Q: The target is AP complex subunit sigma, from Bilateria.

Target sequence: MIQAILVFNNHGKPRLVRFYQRFPEEIQQQIVRETFHLVLKRDDNICNFLEGGSLIGGSDYKLIYRHYATLYFVFCVDSSESELGILDLIQVFVETLDKCFENVCELDLIFHMDKVHYILQEVVMGGMVLETNMNEIVAQIEAQNRLEKSEDQVLA

Starting minibinder: SRRPLTSREATVFRDMAARMEEALLRNGLRRRADAMTDELADAVERGPQSVLAVFAKYARSPGVGAVYRELMRKHARVVDAVLRQ

This is the structural model for those sequences.
Amino acid sequence: MIQAILVFNNHGKPRLVRFYQRFPEEIQQQIVRETFHLVLKRDDNICNFLEGGSLIGGSDYKLIYRHYATLYFVFCVDSSESELGILDLIQVFVETLDKCFENVCELDLIFHMDKVHYILQEVVMGGMVLETNMNEIVAQIEAQNRLEKSEDQVLA
Amino acid sequence: SRRPLTSREATVFRDMAARMEEALLRNGLRRRADAMTDELADAVERGPQSVLAVFAKYARSPGVGAVYRELMRKHARVVDAVLRQ
């Protein structure tokens, strides 16, 4: 199962933080700091796959990431998840964001975090992969956008 | 006051941020562009007036004032609504 999804900029500032496992707030903050440190340290290597940190449960958890320009997309997963499957899922999520924001950037995460979380919920729910087909994800997002516009017009 | 941004405010402020970032970068002010982005992320949590204050602060940077004034005029309706709160 997916334990957490974290997005950082190139300076280690978190732009998206989603936990699917219950942790105390102090532990969540420590996981965020250590995850970026591990990913940044490994960024000079070819590997997109890292063993989990001591706070994430060591070798039982994996950090799988992709770097897109100024953003690191990091999925913390348990051993039940395929590494290649998660790399593909990260790509699907980023491509969906690109479709919705017409070349997603850090500012979209800052100013439209609610929409980013909604998009993420169409891909991952409760740590379980919900949908992997980008066309189905985009169709669901656009259907929801039409519903929200209809509700706004009725209330106006 | 401390509240979430409206959809229209988020759209306007994202445009302002992108245009001011571009201006800072054109003038060789990358560290200021990065700092503005971080301050905007914090300001969103405090509300729309705090976001405008960040823009005003970075408007004093060399080569940015003209772009800032253009954006303030372009988005005057939203900016005026925020400032009257």

A: All structures and binding effects here are computed rather than measured, and may be mistaken.

Q: In the binder, A10 (helix 1) and V44 (helix 2) rest against target F111, while A18 grazes target L107. Is A10→V + A18→S + V44→T bad news for binding?

A: Yes, predicted binding is far worse, and no reliable pose emerges. Crowding or added polarity around F111 may be responsible, but the mutations cannot be separated. The starting design remains the parent.

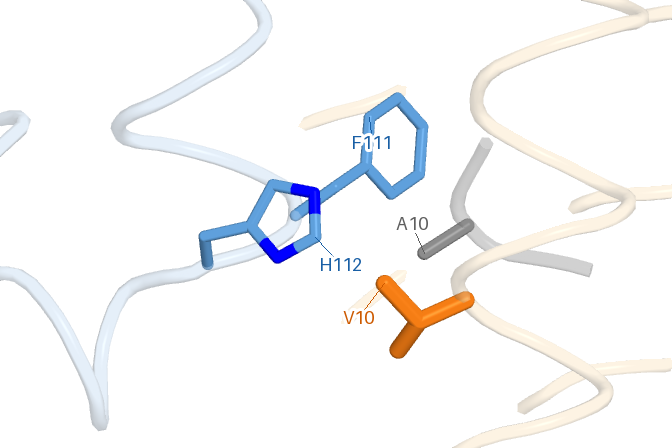
Binder A10→V beside target F111 and H112, with the old side chain gray, the new one orange and target residues blue. Throughout, dashed lines are the polar contacts of just the one model drawn; only those that persist from model to model count as bonds in the text.

Q: Binder R31, in helix 2, has no lasting target contact. What is the binding consequence of R31→E?

A: Predicted binding is essentially unaltered. The glutamate finds no partner either, which probably explains why reversing the charge is tolerated. The parent stays.

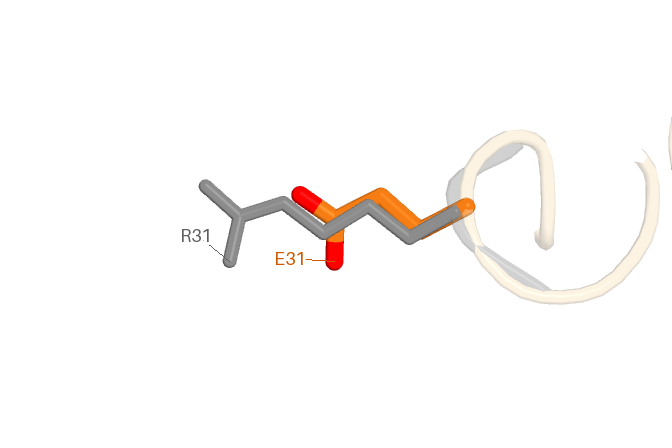
Binder R31→E, with no target residue close enough to draw.

Q: Binder F13, in helix 1, leans on target F111, while E22 and E45 make no regular contact. Would you expect F13→M + E22→R + E45→K to destabilise the complex?

A: No, the complex is likely stabilised, and this becomes the parent. M13 still meets F111, while R22 and K45 stay off the interface. Flexible methionine may fit the ring better, though no single mutation can be credited.

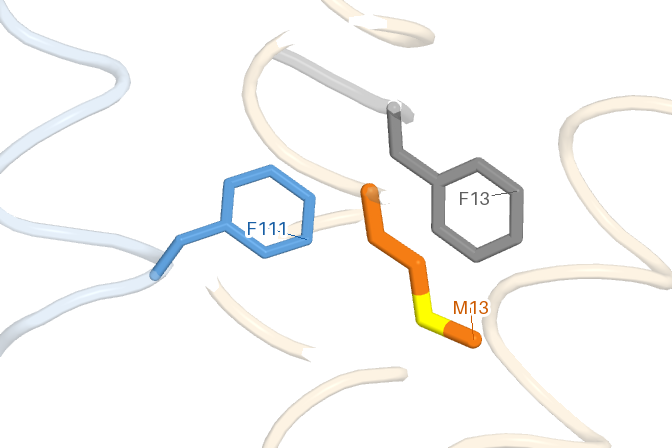
Binder F13→M beside target F111.

Q: In binder helix 1, A10 brushes target F111 and H112, and M13 touches F111. Binder R14 lies against target L107 and F111 and forms a salt bridge with D108. Is A10→S + M13→Y + R14→G bad news?

A: Yes, predicted binding falls sharply, so the parent stays. S10 hydrogen-bonds to the F111 backbone and Y13 still touches that residue, but G14 hardly reaches it. Losing arginine's packing and salt bridge is a plausible cause, and glycine may also loosen the helix.

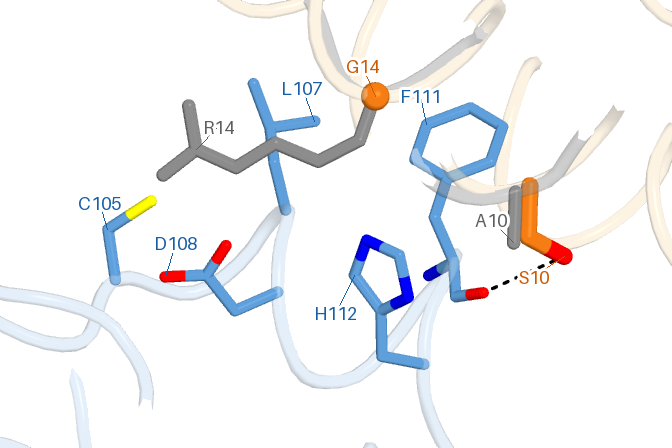
Binder R14→G + A10→S near target C105, L107, D108, F111 and H112.

Q: In binder helix 2, A41 touches target I110, and D38 contacts target K13 and pairs with R15, close to the like-charged E106. Summarise the consequence of changing both, along with binder R14, in R14→D + D38→I + A41→E.

A: Greatly reduced predicted binding, with no dependable pose. Both salt bridges are presumably lost, and acids would face the target's acidic D108 and hydrophobic I110. The mutations are dropped.

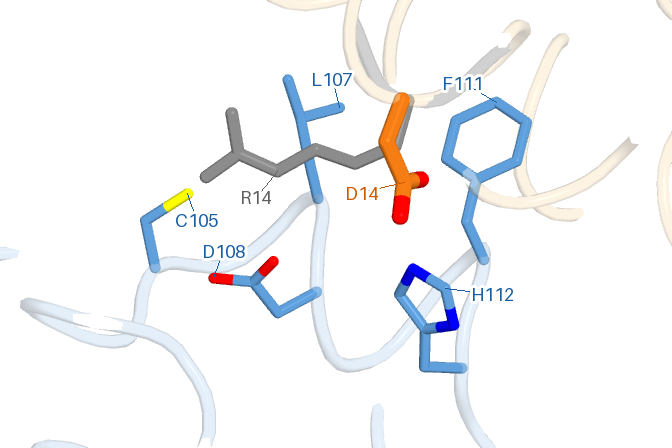
Binder R14→D laid onto the parent's pose, near target L107, D108 and F111.

Q: Binder V51, in helix 3, also touches target F111. Would you expect D38→Q + V51→Y, which alters the partner of target R15 too, to destabilise the complex?

A: Yes, it is likely much less stable, and the binder cannot be placed with confidence. Neutral glutamine cannot form a salt bridge, and tyrosine may crowd F111; either could matter. The parent stays.

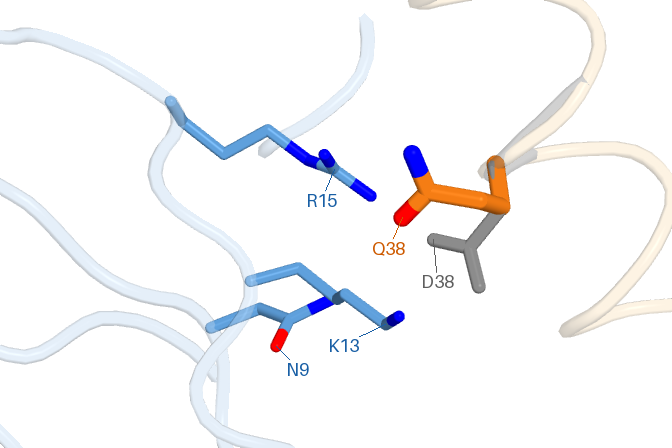
Binder D38→Q laid onto the parent's pose, near target N9, K13 and R15.

Q: Binder R46, in helix 2, has no consistent target partner. Is R46→E bad news?

A: No, neither good nor bad in the prediction. E46 also stays clear of the target, so its charge seems unimportant. It is not carried forward.

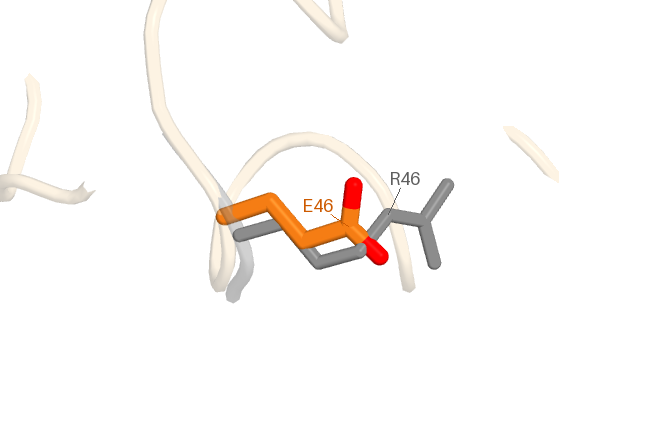
Binder R46→E, with no target residue near enough to show.

Q: Binder E21, in helix 1, skims target L107, while R60, in helix 3, makes no lasting contact. What is the consequence of E21→V + R60→Q?

A: Enhanced predicted binding, making this the parent. Neither new residue steadily touches the target, but binder V44 now reaches target I110. Removing a charge beside hydrophobic L107 might help the helices settle, although this round does not isolate either mutation.

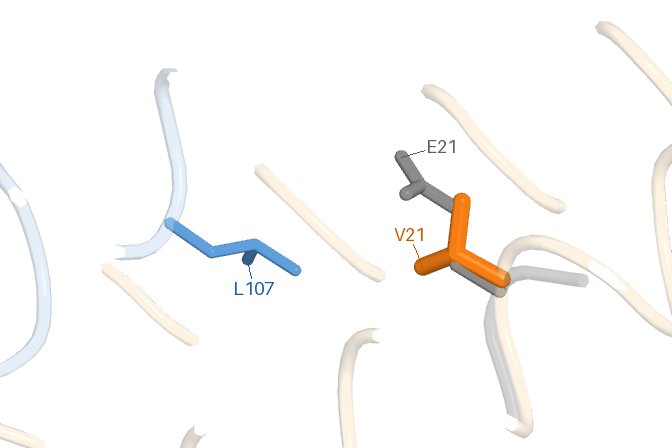
Binder E21→V beside target L107.

Q: Binder R14 still spans target L107, F111 and D108. Would you expect R14→E alone to destabilise the complex?

A: Yes, strong destabilisation is predicted, so the parent stays. E14 keeps the packing and hydrogen-bonds to target H112 and the D108 backbone. However, it puts negative charge against D108, and binder V44 loses target I110. The new hydrogen bonds apparently cannot make up for turning attraction into repulsion.

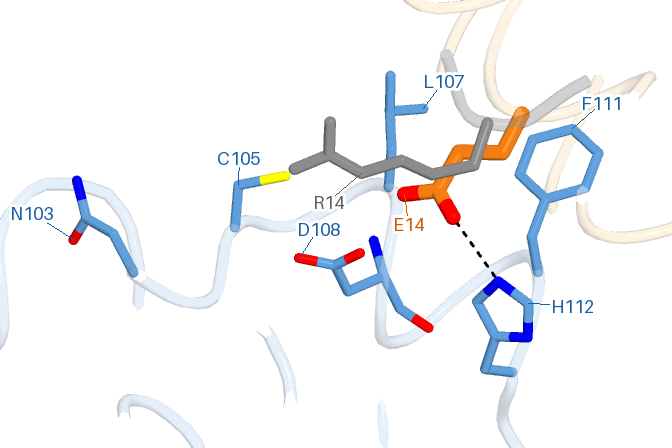
Binder R14→E among target N103, C105, L107, D108, F111 and H112.

Q: Binder S7, in helix 1, has no regular contact, while T37, in helix 2, sits against target E106. Is S7→N + T37→D bad news?

A: Yes, modelled binding is much poorer, with no trustworthy pose. Repulsion between the new aspartate and E106 is the likelier explanation, though N7 could contribute. Neither is kept.

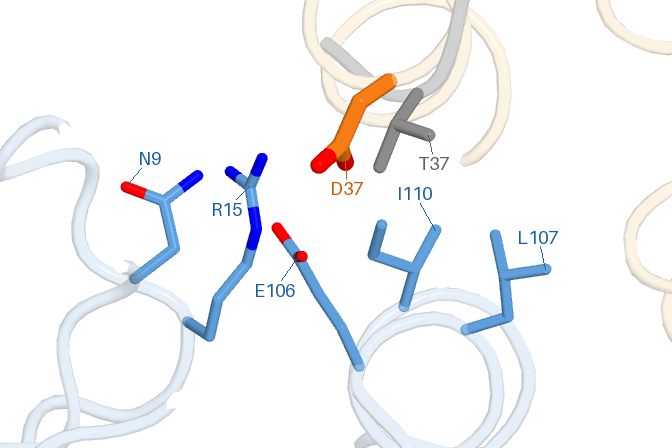
Binder T37→D laid onto the parent's pose, near target N9, R15, E106, L107 and I110.

Q: Binder L40, in helix 2, presses against target F111. Summarise the consequence of L40→K.

A: Sharply reduced predicted binding, and no convincing pose. Lysine would bring a charge into the hydrophobic cluster around F111, where shedding its water is probably costly. The parent keeps leucine.

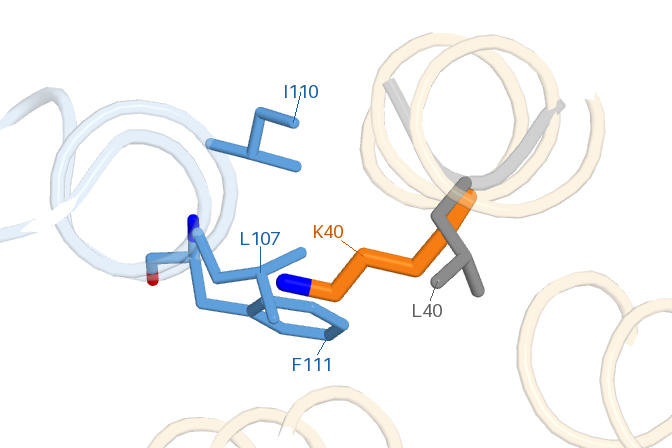
Binder L40→K laid onto the parent's pose, near target L107, I110 and F111.

Q: Binder M72, in helix 4, makes no sustained target contact. Would you expect M72→R to destabilise the complex?

A: No, the complex is likely stabilised, and this becomes the parent. R72 has no steady partner on the target either, so the contacts do not explain the gain.

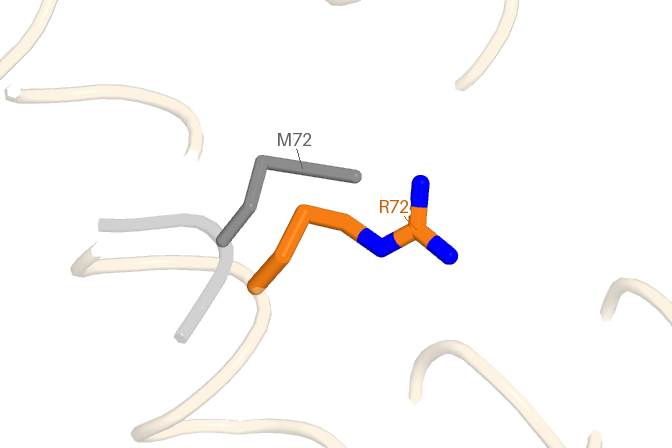
Binder M72→R, with no target residue within drawing range.

Q: Binder V21 currently lacks a regular target contact. Is V21→Q bad news?

A: No, predicted binding is about the same. Q21 reaches target L107 while binder V44 loses target I110, and these shifts may cancel. The parent retains valine.

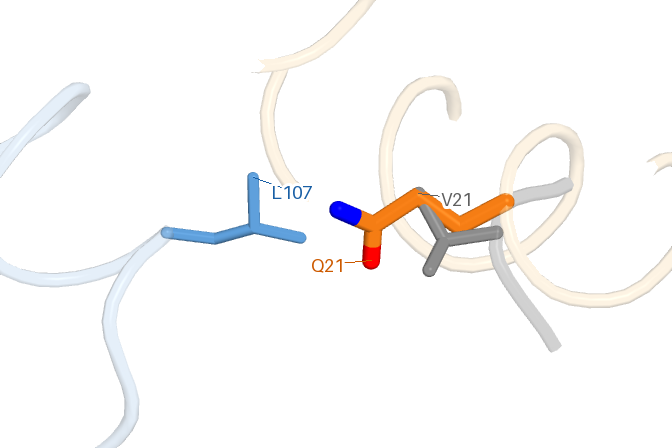
Binder V21→Q beside target L107.

Q: Binder R14 and D38 pair with target D108 and R15 respectively, and binder V44 touches target I110 and F111. What is the consequence of R14→V + D38→R + V44→T?

A: Greatly reduced predicted binding, with the pose left uncertain. Both salt bridges would go, R38 would face the target's positive K13 and R15, and T44 would add polarity to a hydrophobic contact. Any of these could contribute, and the parent stays.

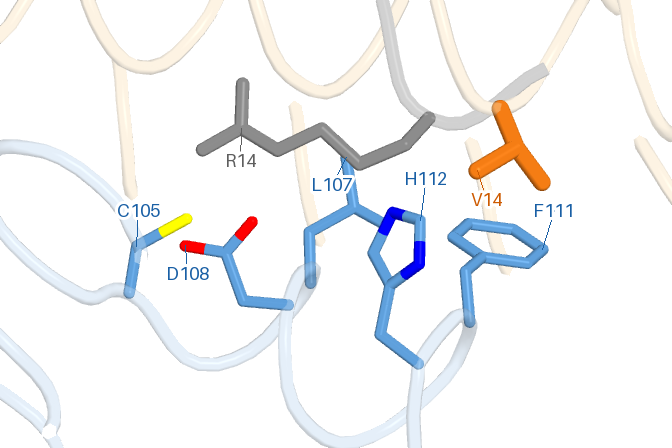
Binder R14→V near target C105, L107, D108, F111 and H112.

Q: With binder D38 against target K13 and R15, and binder L40 against target F111, would you expect D38→A + L40→F to destabilise the complex?

A: Yes, it is likely far less stable, and no reliable pose appears. Alanine gives up the salt bridge, and phenylalanine, though hydrophobic, may be too bulky. Their shares are unknown, and neither is kept.

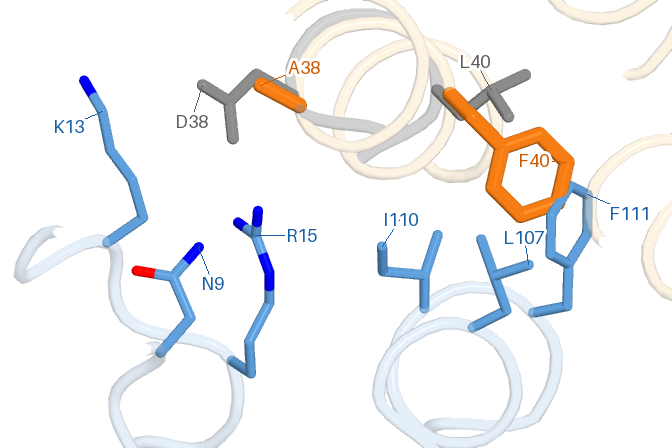
Binder D38→A + L40→F laid onto the parent's pose, near target K13, R15, I110 and F111.

Q: Which design comes out best overall?

A: The one carrying F13→M + E21→V + E22→R + E45→K + R60→Q + M72→R. It has a confidently modelled interface and far better predicted binding than the start.

Its sequence: SRRPLTSREATVMRDMAARMVRALLRNGLRRRADAMTDELADAVKRGPQSVLAVFAKYAQSPGVGAVYRELRRKHARVVDAVLRQ

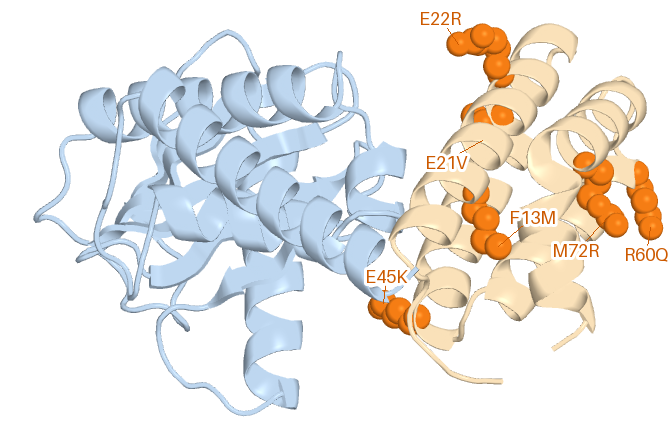
The whole final complex, with the target pale blue, the binder pale orange and side chains that differ from the start as orange spheres.

Q: What does this target want from a binder?

A: The predictions favour a snug hydrophobic surface over target L107, I110 and especially F111. Binder L5, M13, A17, L40, V44 and V51 surround F111, with A17 also meeting L107, and A41 and V44 covering I110.

Around that patch, they favour complementary charges. Binder position 14 suits arginine, whose long chain packs while its tip pairs with target D108. Position 38 suits aspartate facing target K13 and R15, although its replacements all come with other mutations. Binder D34 adds a hydrogen bond to target H11, and neutral T37 lies against target E106.

The clearest things to avoid are an acid at binder position 14 and a positive charge at 40. Combined mutations also caution against losing D38, placing acids at 37 or 41, and adding bulk or polarity around target F111. Away from the interface, binder positions 31 and 46 tolerate charge reversal, and the predictions favour arginine at 72.